User: Which surface of SsgA, a Streptomyces sporulation and cell division protein, does this minibinder cover?

Target: MANAESGHQSPQPGPGTPAPKHVDIMTTCIDHMVDMELVSLPGELIVVPTHLLYRAQDPLAVQLLFHDSIQGLIPWVFARDLLAAGTQAPSGTGDVRIWPNGTGTEAVLHLLLSSPHGSAHLTTSLSEIEQWLRSTYQLVPTAEETQALDLETHLTRFLNGTP

Starting binder: MSLSLYFLGWSFSIELEEEDGRYVLRVRGRNENGRERSDEVVIPPDEPPRRRIRREIYRMTLQ

Predicted structure:
């Protein structure tokens, strides 16, 4: 007889989250792998390898791709500013809640992800997330986000009707 | 066809022309300090022009 269940659920796709896409290495994209731990019953260790993705053409958002052994890649897309705020203090009021805990090299970041199909609670290295976020802000600083979006609008109008 | 735009302190002039079934991209930029950059790129048939134009604009502003 298989185990009943652990009491916590792996991350489920959020509402409106697109299916995973092939990462185009010819674009301005920052891709990094981290290991996250799924918070579960005491004595259980469940590691979820996760892609952290940021693309300049979608400058307000970050994408996390969770590798689940059963469901495959599970995408979540949410605000970069929410992730950044979550590294400093508890942040988020909806499907994505993020908060830091601890100090120094052992500090962790908590992610609570909720969907109609359940919720998942993950932890990961705070310093790794902060380092990755810094690289995204080096590519597109906060002050340049609106201009990055405006560029996309100009390109859409310019290329409308061009294959 | 052509597009003029301002991006991150640069004025860009962008020309995209179809030559022999391929797109040729010409980008010229000048920043507020008078620095000028330009490039001409034949876009591969399997690369979307939008992606290549974005890449060239960012490349010029980030150097």
């Amino acid at each position: 007889m298989a185990n009943a269940e652990s009491g916590h659920q792996s991350p489920q796709p959020g509402p409106g989250t697109p299916a995973p896409k092939h990462v185009d290495i010819m674009t301005t994209c920052i891709d990094h792998m981290v290991d996250m731990e799924l918070v579960s019953l005491p004595g259980e260790l469940i590691v979820v390898p996760t892609h952290l993705l940021y693309r300049a053409q979608d400058p307000l958002a970050v994408q996390l791709l969770f590798h689940d052994s059963i469901q495959g890649l599970i995408p979540w897309v949410f605000a970069r500013d929410l992730l950044a705020a979550g590294t400093q203090a508890p942040s988020g009021t909806g499907d994505v809640r993020i908060w830091p805990n601890g100090t120094g090299t052992e500090a962790v970041l908590h992610l609570l992800l909720s969907s109609p199909h359940g919720s998942a609670h993950l932890t990961t290295s705070l310093s790794e997330i902060e380092q990755w976020l810094r690289s995204t802000y080096q590519l597109v600083p906060t002050a340049e986000e609106t201009q990055a979006l405006d560029l996309e609008t100009h390109l859409t109008r310019f290329l409308n009707g061009t294959p | 066809m052509s597009l003029s735009l301002y991006f991150l302190g640069w004025s860009f002039s962008i020309e995209l022309e179809e030559e022999d079934g391929r797109y040729v991209l010409r980008v010229r930029g000048r920043n507020e300090n008078g620095r000028e950059r330009s490039d001409e790129v034949v876009i591969p048939p399997d690369e979307p022009p939008r992606r290549r134009i974005r890449r060239e604009i960012y490349r010029m502003t980030l150097q």

Model: Mainly the helical stretch near SsgA's C-terminus. The binder's strands and helix meet the target's hydrophobic Leu151, Leu155 and Phe158, while binder Arg50 and Arg54 form salt bridges with target Glu152. The binder helix also reaches target Thr28, Ala56 and Gln57. Every structure and binding outcome here is computed, with nothing measured.

User: Compare each candidate with the incumbent, the best design so far. Does binding rise after S2Y with F7N?

Model: No, predicted binding falls. In the incumbent, Ser2 grazes target Phe158, and Phe7 rests against target Gln147 and Leu151. The candidate cannot be placed reliably. A polar asparagine plausibly covers that leucine poorly, though either mutation could be responsible.

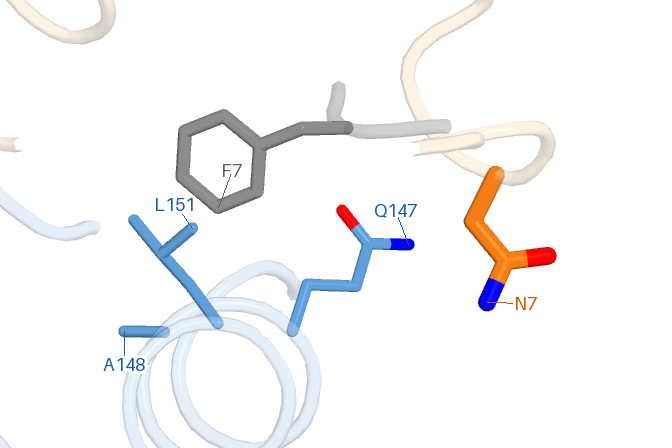
F7N overlaid on the earlier pose near target Gln147, Ala148 and Leu151, with the old side chain gray, the new orange and target residues blue. These views use one predicted model apiece and draw its polar contacts as dashes; a bond that most other predictions lack is treated as absent in the text.

User: Is F7L alone an improvement or a regression?

Model: A predicted regression, again without a dependable pose. Leucine keeps binder position 7 hydrophobic, so the size or flat face of the ring probably matters against target Gln147 and Leu151.

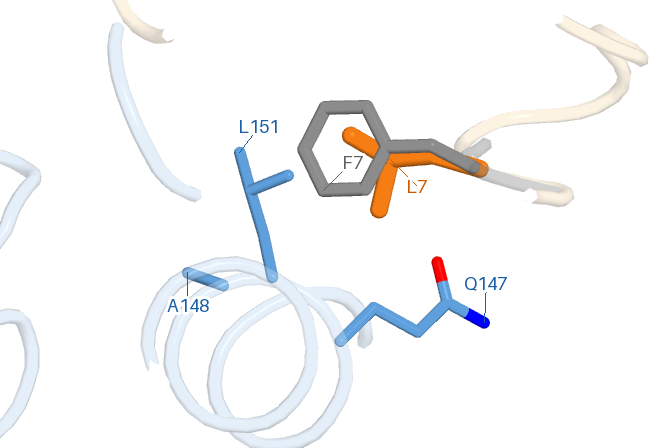
F7L overlaid on the earlier pose near target Gln147, Ala148 and Leu151.

User: Should L3R with L5F go into affinity maturation?

Model: Yes; the pair seems to boost predicted binding and is carried forward. Binder Arg3 keeps leucine's contact with target Phe158, lies against Arg157 despite their like charges, and hydrogen-bonds to His154 and the backbone of Thr162 and Pro163. Binder Phe5 spans target Leu151 and His154, where leucine reaches only Leu151. Binder Met1 loses target Thr162. Wider coverage may explain the gain, but neither mutation can be credited alone.

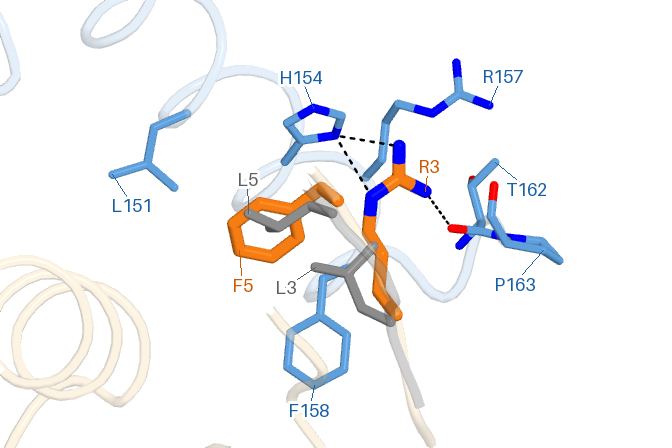
L3R and L5F with target Leu151, His154, Arg157, Phe158, Thr162 and Pro163.

User: Determine whether binding rises after M1R.

Model: Yes, it rises in the prediction, making this the incumbent. Binder Met1 simply leans on target Phe158; arginine touches both Phe158 and Leu159 and hydrogen-bonds to their backbone. It likely suits the exposed carbonyls at the end of the target helix.

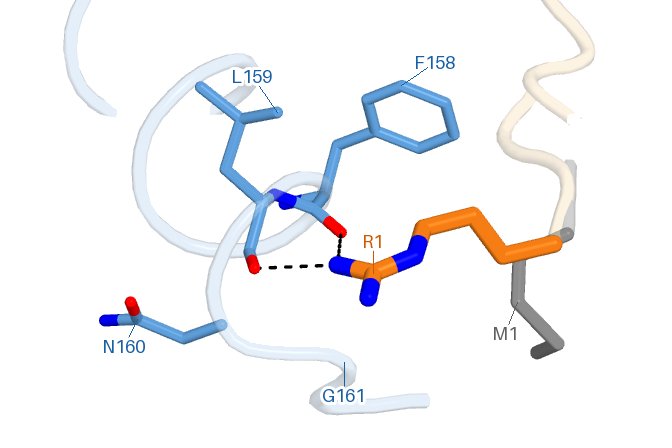
M1R with target Phe158, Leu159, Asn160 and Gly161.

User: Is R51Y with R59Q an improvement or a regression?

Model: A regression in modelled binding. Binder Arg51 has no steady partner, and tyrosine only brushes target Thr27 and Thr28. Binder Gln59 hydrogen-bonds to the backbone of target Met26, which arginine merely skims, while binder Arg1 loses its packing against target Leu159. These small shifts do not clearly explain the decline.

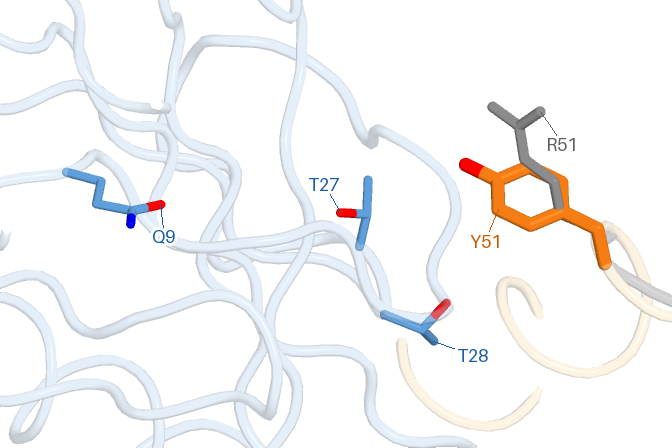
R51Y with target Gln9, Thr27 and Thr28.

User: Should L8R with R51S go forward?

Model: Yes; they are predicted to strengthen binding and join the incumbent. In the binder's loop, Leu8 lies against target Glu144 and Gln147. Arginine keeps the main-chain hydrogen bond to Gln147, adding a salt bridge to Glu144 and a hydrogen bond to the backbone of target Leu139. Binder Ser51 hardly reaches target Asp24. Charge pairing is a plausible reason, although the two mutations arrive together.

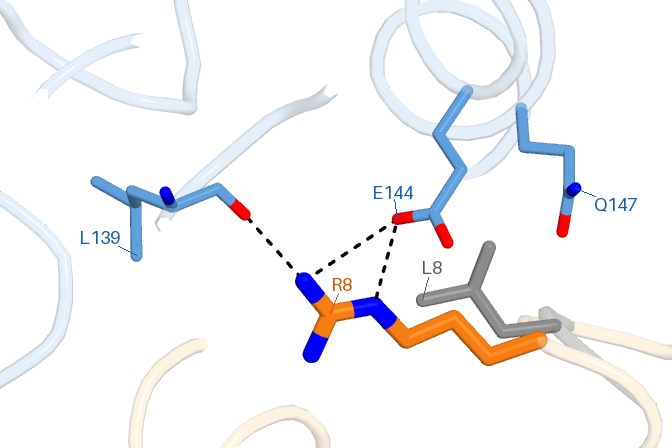
L8R with target Leu139, Glu144 and Gln147.

User: Does binding rise after R8Q?

Model: No, it is predicted to fall. Binder Gln8 still hydrogen-bonds to target Glu144 and, through its main chain, Gln147, but the salt bridge and the bond to target Leu139 disappear. This suggests that arginine's charge and reach matter here.

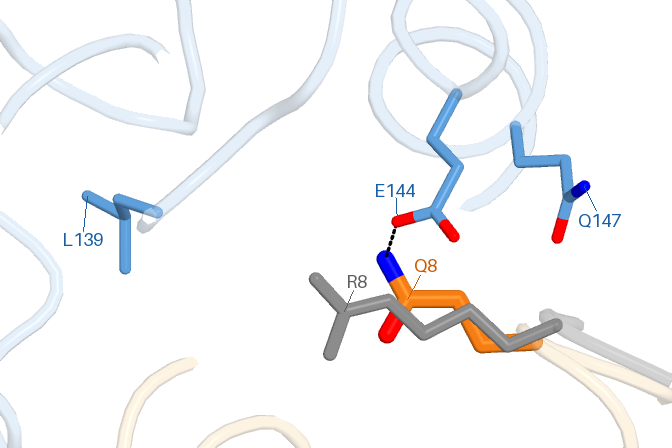
R8Q with target Leu139, Glu144 and Gln147.

User: Is F5Y with Y58T an improvement or a regression?

Model: A large predicted regression, with no trustworthy pose. In the incumbent, Phe5 covers target Leu151 and His154, and Tyr58 bridges target Thr28, Ala56 and Leu151. Adding a hydroxyl to one ring and removing the other may disrupt packing around that shared leucine.

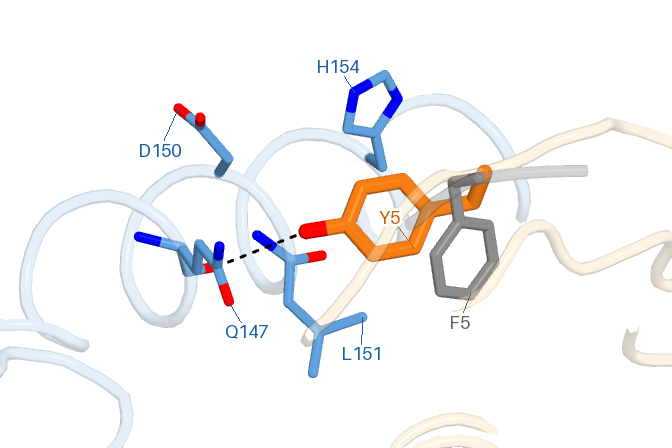
F5Y with target Gln147, Asp150, Leu151 and His154.

User: Should R3E with R55E go into maturation?

Model: Optional; predicted binding seems unaffected, so the incumbent stays. Binder Glu3 loses target His154 but keeps Phe158 and turns the like-charge encounter with Arg157 into a salt bridge. Binder position 55 exchanges packing against target Met26 for packing and hydrogen bonds with Thr27 and Thr28. Gains and losses may cancel.

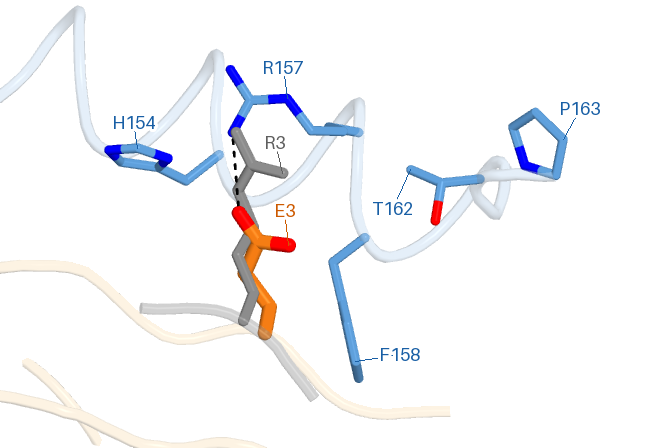
R3E with target His154, Arg157 and Phe158.

User: Determine whether binding rises after F5L with R8F.

Model: No, computed binding falls. Binder Leu5 still meets target Leu151 and His154, but binder Phe8 lies against target Glu144 with no salt bridge or bond to Leu139. Binder Tyr58 gains target Val140, while binder Arg3 and Arg50 lose packing against target His154 and Thr156, respectively. The lost charge echoes R8Q, though F5L may contribute.

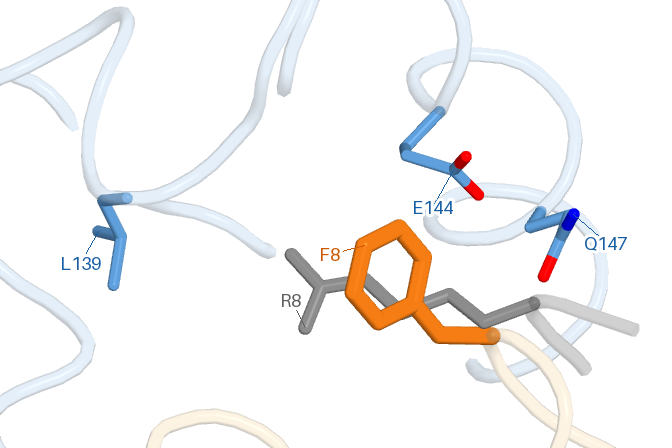
R8F with target Leu139, Glu144 and Gln147.

User: Is R54F with Y58R an improvement or a regression?

Model: A steep regression in the prediction, leaving the pose uncertain. The incumbent's Arg54 pairs with target Glu152 and touches Thr28 and Gln57. Phenylalanine cannot make that salt bridge, and replacing binder Tyr58 puts a charge where a ring meets target Ala56 and Leu151. Either mismatch could be costly.

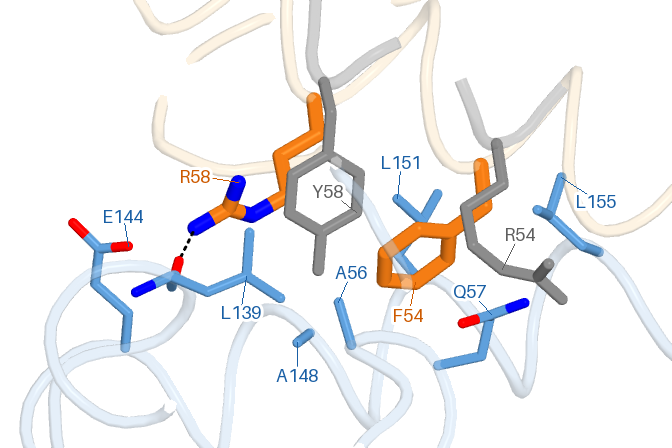
R54F and Y58R with target Ala56, Gln57, Leu151 and Leu155.

User: Should F5W with I14M be taken forward?

Model: No; they seem to undermine predicted binding. Binder Trp5 adds target Leu155 and Phe158 to phenylalanine's contacts, and binder Met14 touches Phe158 as isoleucine does. However, binder Arg1 loses its packing against Phe158 and its bonds to the target backbone. The bulkier ring may gain contacts at that residue's expense, though its effect is not isolated.

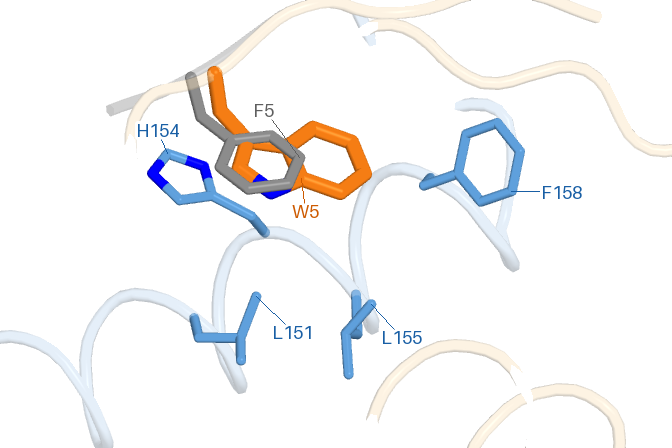
F5W with target Leu151, His154, Leu155 and Phe158.

User: Does binding rise after F5Y with R8H?

Model: No, predicted binding falls sharply. Binder Tyr5 keeps target His154 but loses Leu151. Binder His8 hydrogen-bonds to target Glu144, without arginine's salt bridge or bond to Leu139. Binder Arg3 also loses its hydrogen bond to His154 and its contact with target Arg157, although binder Tyr58 picks up Leu139. Both candidates containing F5Y fare far worse, hinting that the hydroxyl is unwelcome, but each carries another mutation.

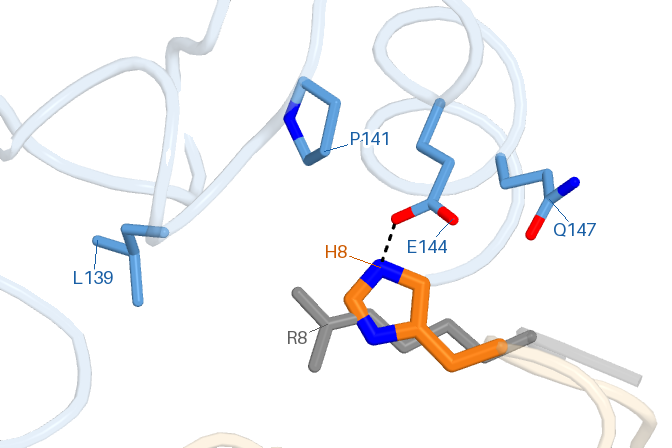
R8H with target Leu139, Pro141, Glu144 and Gln147.

User: Is F7V an improvement or a regression over the incumbent?

Model: A regression in expected binding. Binder Val7 retains target Gln147 but no longer reaches Leu151, and binder Arg3 loses packing against target His154. As with F7L, a smaller hydrophobic side chain appears unable to replace the ring.

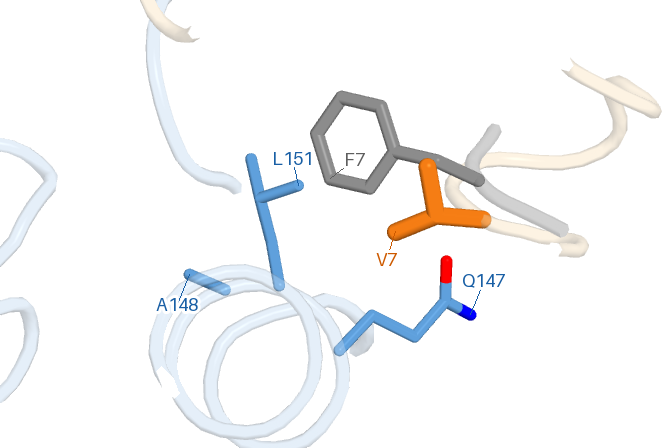
F7V with target Gln147, Ala148 and Leu151.

User: Should R54M go into maturation?

Model: No; it is predicted to undermine binding severely, and no reliable pose emerges. Methionine is long and flexible like binder Arg54, but cannot form its salt bridge with target Glu152. This lone mutation singles out Arg54 as important, probably through its charge.

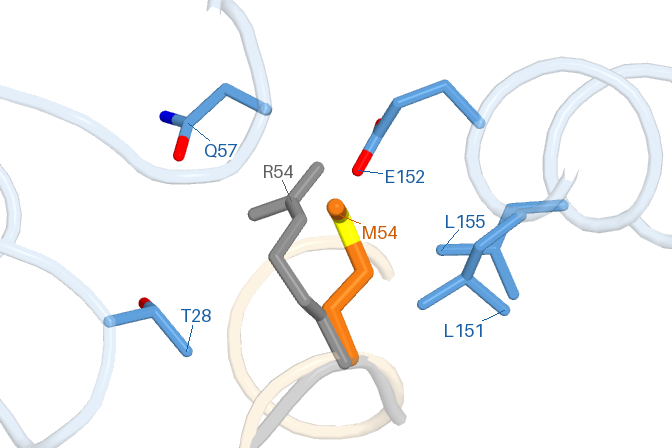
R54M overlaid on the earlier pose near target Thr28, Gln57 and Glu152.

User: Determine whether binding rises after R8N with Y58S.

Model: No, modelled binding falls a long way, and the candidate has no convincing placement. Asparagine lacks the charge that binder Arg8 offers target Glu144, and serine is probably too small to cover target Thr28, Ala56 and Leu151 as binder Tyr58 does. Their shares of the loss cannot be separated.

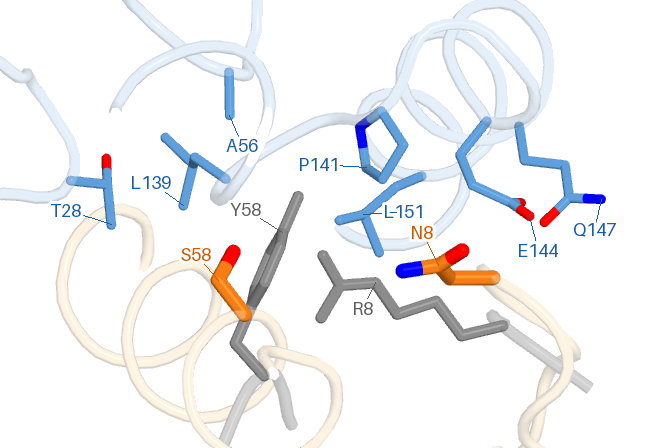
R8N and Y58S with target Thr28, Ala56, Leu139, Glu144 and Leu151.

User: Which design comes out best overall?

Model: The one carrying M1R, L3R, L5F, L8R and R51S, with a confidently modelled interface and far better predicted binding than the start.

Its sequence: RSRSFYFRGWSFSIELEEEDGRYVLRVRGRNENGRERSDEVVIPPDEPPRSRIRREIYRMTLQ

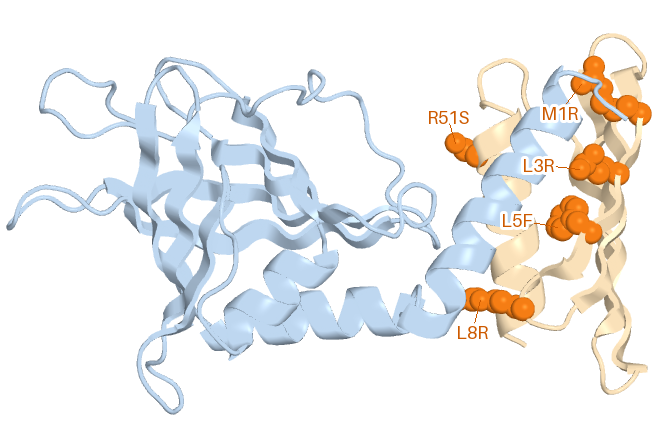
The whole final complex, with the target pale blue, the binder pale orange and side chains that differ from the start as orange spheres.

User: What does this target want from a binder?

Model: The predictions favor a hydrophobic centre bordered by arginines. Binder Phe5, Phe7, Ile57 and Tyr58 surround target Leu151, while binder Ile14, Leu16 and Ile53 cover target Phe158. Around them, binder Arg50 and Arg54 pair with target Glu152, binder Arg8 pairs with target Glu144, and binder Arg1 bonds to the backbone at the target helix's end. Binder position 3 accepts either charge, at least when glutamate comes with R55E.

The predictions argue against shrinking binder Phe7 or removing the charge of binder Arg8 or Arg54. Less directly, since the evidence comes from paired mutations, they favor keeping tyrosine at binder position 58 and avoiding tyrosine, tryptophan or leucine in place of binder Phe5.